The binder covers a patch where helices meet the edge of a beta sheet in a DbpA RNA binding domain-containing protein from an unclassified Oleiphilus. This surface offers nonpolar side chains, accessible backbone and several positive charges. The binder is a nanobody, numbered sequentially along its chain rather than by an antibody scheme. Every structure and every effect on binding here comes from a computer model, and none is measured.

Target: AKGDYPQADWVSIEVSGGKRDKVRPGDLLGALTAKGGLDGSDVGKIRIVPNASFVAVKADLARKALNMLNEGNIKGRKFRARKLK

Starting design: QVQLVESGGGLVQTGGSLRLSCAASGRTDGIFFMGWFRQAPGKEREFVSSIDLFRGSTFYANSVKGRFTISRDNAKNTVYLQMNSLKAEDTAVYYCAARENYAGGLRSVSNADYWGQGTQVTVSS

At the start, binder F32 in CDR1 rests against target P25, L29 and I46. In CDR2, F54 covers target G26 and L29, and R55 hydrogen bonds to target T33. In CDR3, E100 forms a salt bridge with target K45, and residues 101 to 103 run alongside target G40 to G44. Each step mutates the working design, meaning the best so far, and only improvements carry forward.

## Step 1: D29->R + R55->N

Binder D29 grazes target P25, while R55 hydrogen bonds to target T33. The pair ranks worse, and the model cannot place the binder reliably. The shorter asparagine may fall short of T33, or the new arginine may be repelled by this basic surface.

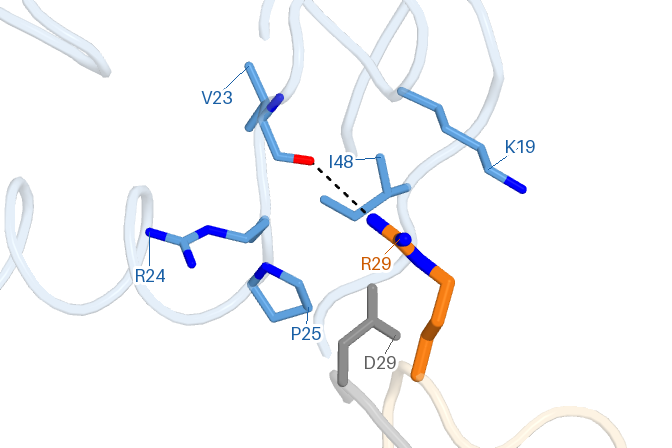
D29->R near target K19, R24 and P25, with the old side chain gray, the new one orange and target residues blue. Here and below, any dashes link polar atoms that lie close in one sampled model; some don't hold up in repeat predictions, and the text doesn't count them.

## Step 2: N101->F

Binder N101 touches only target G44. Predicted affinity increases, and F101 enters the working design. The ring reaches target Y5, W10, G44 and K45, probably burying surface that asparagine leaves open. The binder also shifts: R55 meets target L29, and Y102 gains contact with target V43 and a backbone hydrogen bond with G44.

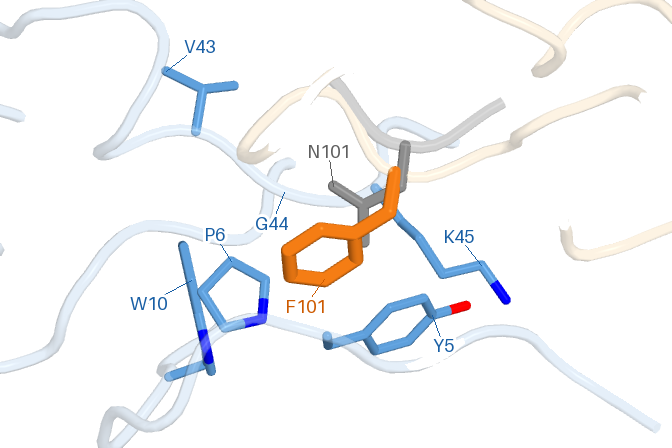
N101->F beside target Y5, W10, G44 and K45.

## Step 3: Y102->W

Binder Y102 lies against target L29, G40 and V43, with its backbone bonded to that of G44. Predicted affinity decreases sharply. No dependable binding arrangement emerges, perhaps because the double ring is too bulky here.

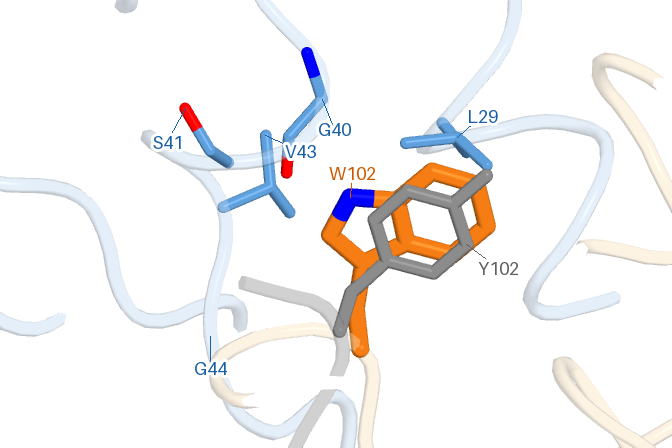
Y102->W among target L29, G40, V43 and G44.

## Step 4: D113->V

Binder D113 in CDR3 contacts target K2 and hydrogen bonds to the backbone of G3. The mutation is predicted to be harmful. Valine only brushes the target's N-terminal segment, and binder R55 leaves target L29. The lost hydrogen bond is a likely cause.

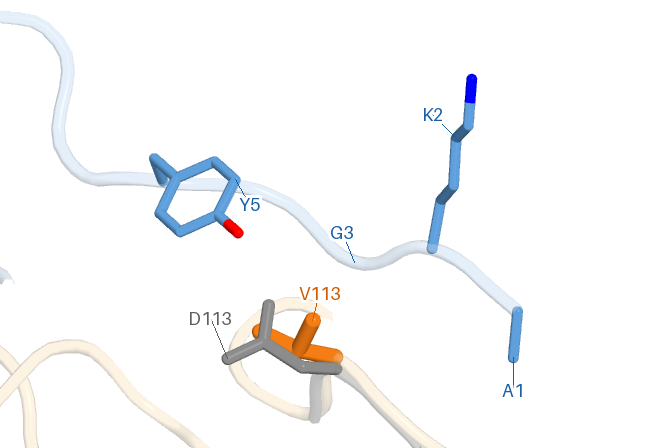
D113->V near target A1, K2, G3 and Y5.

## Step 5: R27->K

Binder R27 in CDR1 sits near the like charge of target R47. The ranking is essentially unchanged, so arginine stays. Lysine finds no lasting contact, and binder R55 loses its contact with target L29. Position 27 seems to contribute little.

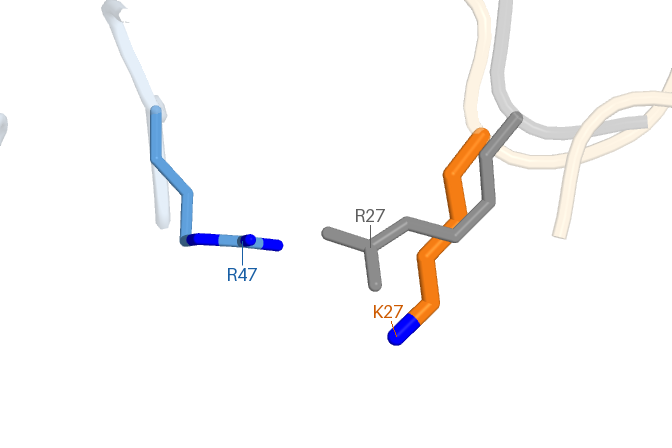
R27->K near target R47.

## Step 6: Y102->L

Leucine replaces the ring that covers target L29, G40 and V43. The variant ranks far worse, and its placement is uncertain. Nonpolar character alone apparently cannot stand in for tyrosine.

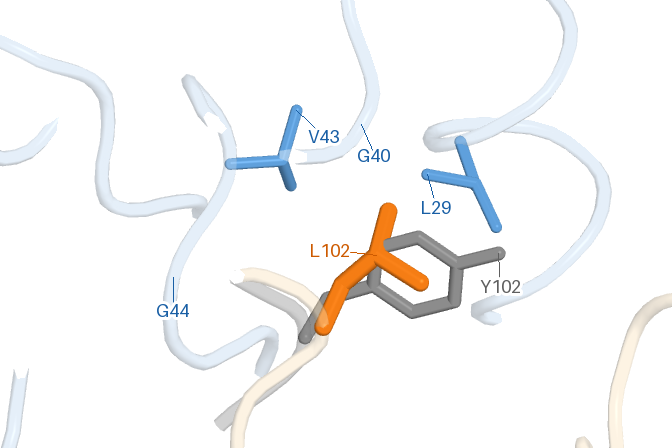
Y102->L laid onto the earlier design's pose, with target L29, G40, V43 and G44.

## Step 7: Y102->Q

The same tyrosine, next to target L29, G40 and V43, becomes a flexible amide. A large decrease in predicted affinity follows, with no well-defined complex. Glutamine can hydrogen bond, but presumably lacks the broad face this site favors.

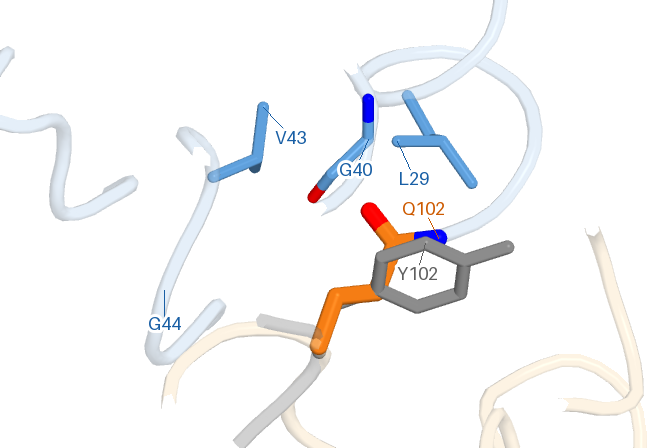
Y102->Q beside target L29, G40, V43 and G44.

## Step 8: F101->D

Binder F101 nestles against target Y5, W10, G44 and K45. Aspartate is predicted to be very harmful, and the binder has no settled position. Even with K45 nearby, a small charged group probably pays to shed water without replacing the ring's packing.

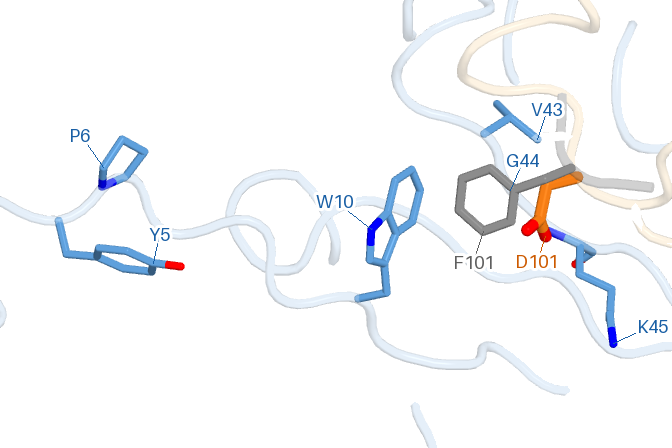
F101->D among target Y5, W10, G44 and K45.

## Step 9: F54->P

Binder F54 now rests on target P25 and G26. Proline ranks better and is kept. It contacts target G26 and L29, while binder S110 gains a hydrogen bond to target D4. The compact ring may fit the helix more closely or restrain CDR2.

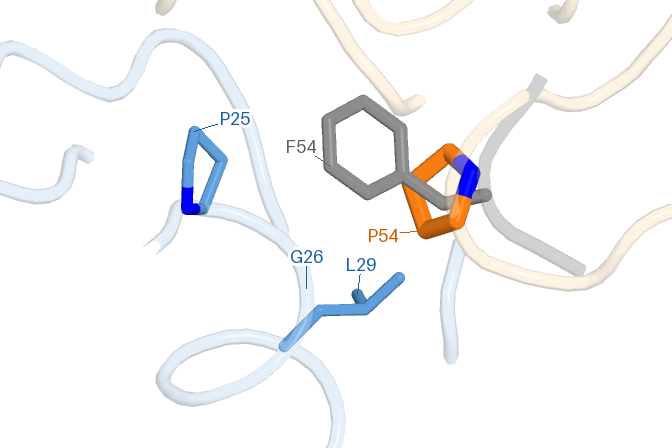
F54->P against target P25, G26 and L29.

## Step 10: R55->K + Y102->V

Binder R55 bonds to target T33, and Y102 covers target L29, G40 and V43. Predicted affinity decreases steeply, leaving no trustworthy contacts to inspect. Earlier replacements make the loss of tyrosine the likelier cause, though lysine may contribute.

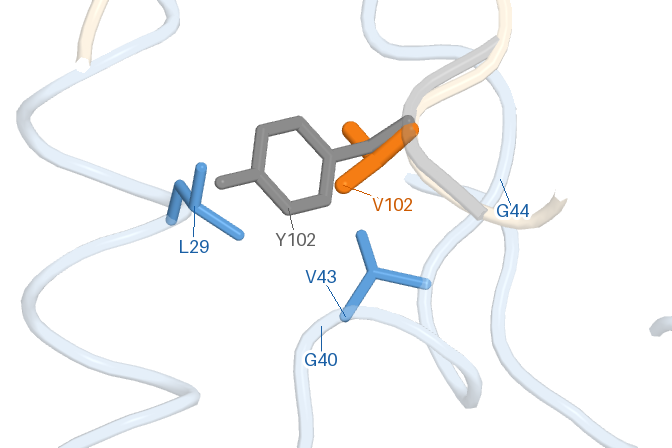
Y102->V near target L29, G40, V43 and G44.

## Step 11: P54->I + A103->V

Binder P54 touches target G26 and L29, while A103 touches target S41 and pairs backbones with V43. Together the mutations rank far worse, and the complex is poorly defined. Valine could crowd the backbone pairing, or isoleucine could reshape CDR2.

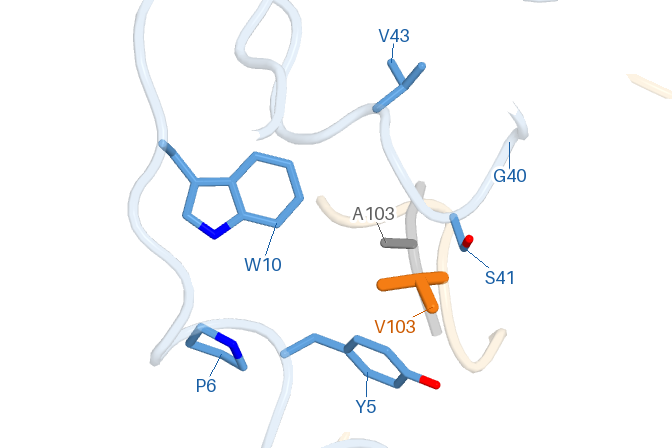
A103->V near target W10, S41 and V43.

## Step 12: F32->Y + N111->Y

Binder F32 sits on target P25 and I46, while N111 contacts target D4 and makes a backbone hydrogen bond to it. The combination is predicted to be strongly harmful. Y32 retains its neighbors and adds a hydrogen bond to the backbone of I46, and binder R99 and A103 also gain contacts. However, binder positions 110 and 111 lose their hydrogen bonds to target D4, and P54 leaves target G26. These losses may outweigh the gains, but neither mutation can be singled out.

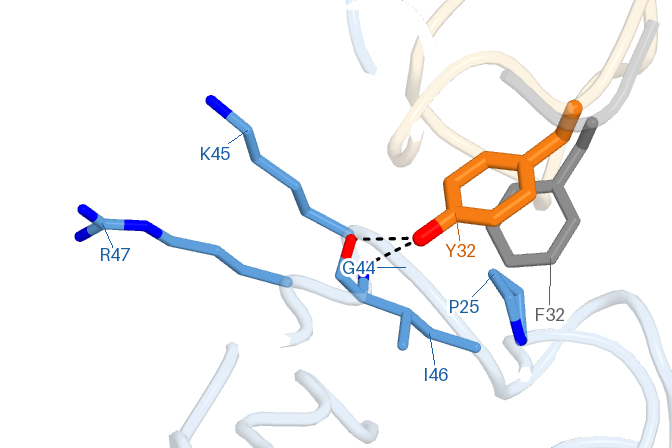
F32->Y beside target P25, K45 and I46.

## Step 13: R99->L + Y102->F

Binder R99 leans on target Y5, and Y102 on target L29, G40 and V43. This design ranks far worse and cannot be positioned with confidence. The tyrosine hydroxyl may matter, but losing R99 could also explain the result.

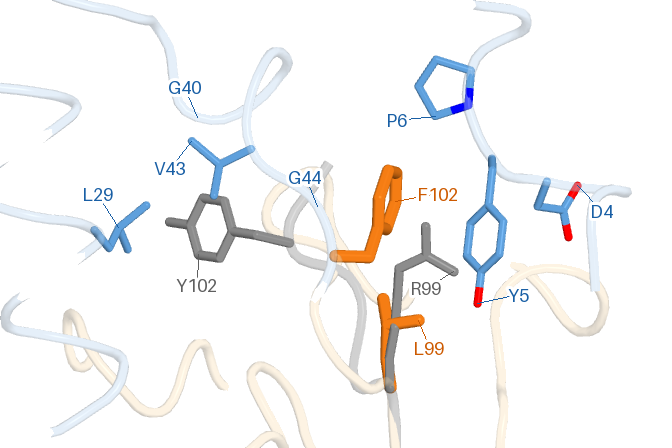
R99->L + Y102->F laid onto the earlier design's pose, with target Y5, L29, G40 and V43.

## Step 14: V109->P

Binder V109 in CDR3 makes no consistent contact with the target. Predicted affinity increases, so the working design takes P109. Proline makes no consistent contact either, leaving the gain unexplained by the interface. It may stiffen the loop in a useful shape.

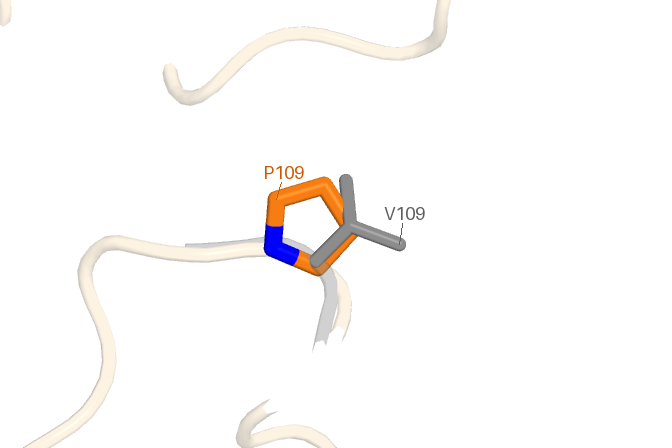
V109->P, with no target residue close enough to be drawn.

## Step 15: Y102->L

With both new prolines present, binder Y102 still meets target L29, G40 and V43. Leucine is again predicted to be very harmful and yields no reliable complex. The improvements elsewhere do not seem to relax the need for tyrosine.

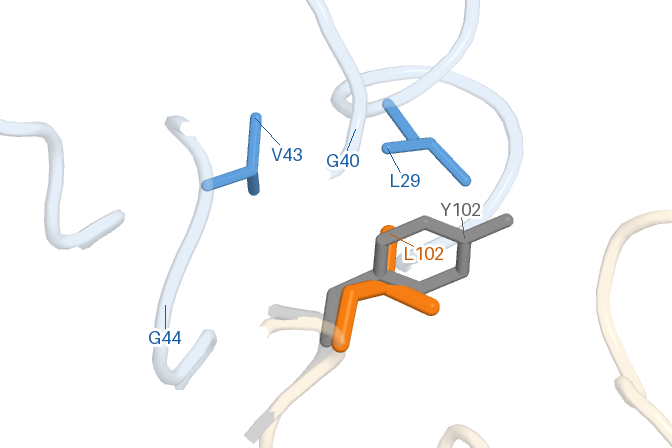
Y102->L overlaid on the earlier design's pose, beside target L29, G40, V43 and G44.

## Step 16: F32->G + F101->Y

Binder F32 contacts target P25 and I46, while F101 contacts target Y5, P6, W10, G44 and K45. Predicted affinity decreases greatly, and the binding arrangement becomes uncertain. Glycine may leave a gap and loosen CDR1, or the added hydroxyl at 101 may fit badly.

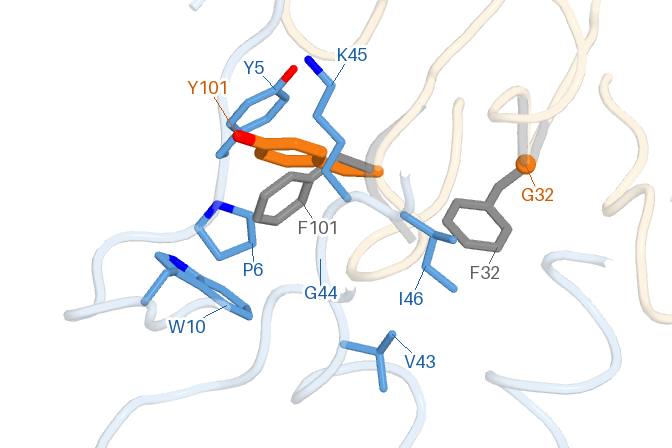
F32->G + F101->Y laid onto the earlier design's pose, with target Y5, W10, P25 and I46.

## Step 17: F32->L

Leucine replaces the binder ring that rests on target P25 and I46. The variant ranks far worse. Yet L32 touches both residues, while binder P54 gains target P25 and binder Y102 gains packing against target G44. These contacts do not explain the drop.

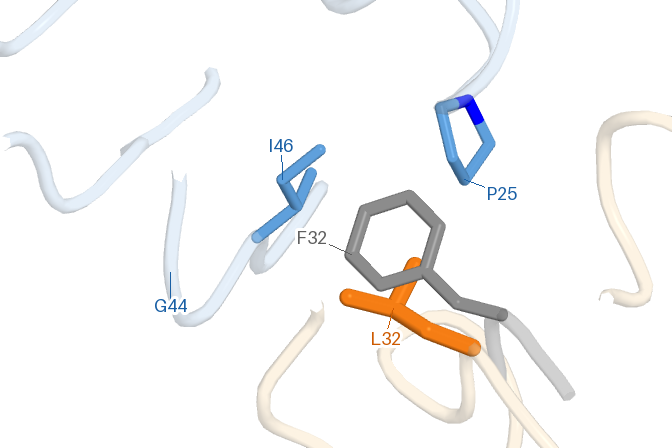
F32->L near target P25, G44 and I46.

## Step 18: F32->L + E100->D

Binder F32 lies on target P25 and I46, while E100 rests against target K45 and forms a salt bridge with it. The pair is predicted to be helpful, and both mutations are kept. L32 contacts only target I46, D100 just grazes target K45, and binder P54 picks up target P25. Comparison with step 17 shows that E100->D rescues the L32 design, although its effect alongside F32 is unknown. Shorter side chains may let the loops settle differently, but the contacts give no clear reason.

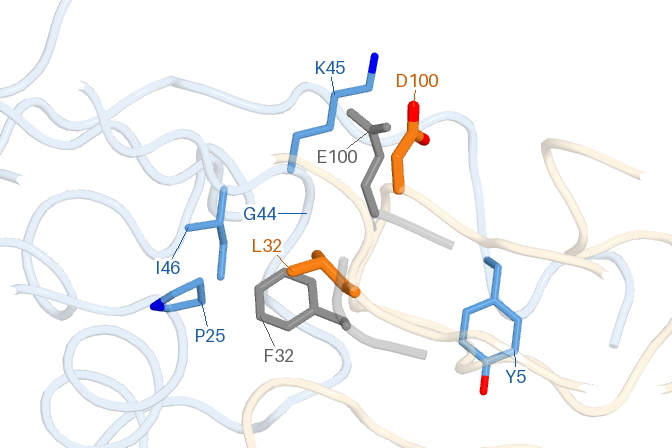
F32->L + E100->D near target P25, K45 and I46.

## What the target favors

The best design carries F32->L + F54->P + E100->D + N101->F + V109->P. It ranks far better than the start, and its interface is predicted with confidence.

Final design: QVQLVESGGGLVQTGGSLRLSCAASGRTDGILFMGWFRQAPGKEREFVSSIDLPRGSTFYANSVKGRFTISRDNAKNTVYLQMNSLKAEDTAVYYCAARDFYAGGLRSPSNADYWGQGTQVTVSS

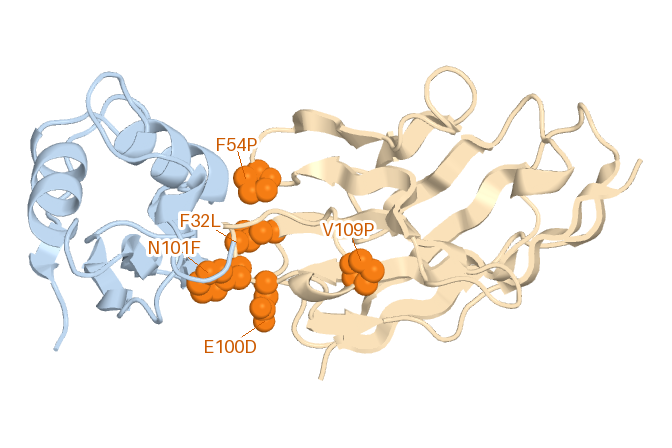
The whole final complex, with the target pale blue, the binder pale orange and side chains that differ from the start as orange spheres.

The predictions favor an interface built on binder positions 101 to 103. Phenylalanine at 101 covers target W10, G44 and K45. Tyrosine at 102 fits against target L29, G40 and V43, and alanine at 103 sits by target S41, while their backbones bond to target G44 and V43 respectively.

Around this core, the favored design has proline at 54 against target P25 and L29, arginine at 55 bonded to target T33, and proline at 109 within CDR3. Aspartate is preferred to valine at 113. Position 32 supplies a nonpolar side chain for target I46, with leucine favored only in the company of D100.

The predictions argue most clearly against replacing Y102, putting aspartate at 101 or introducing L32 alone. Alternatives at 55 and 103 fare poorly too, but appear only in double mutants, so those preferences are less certain.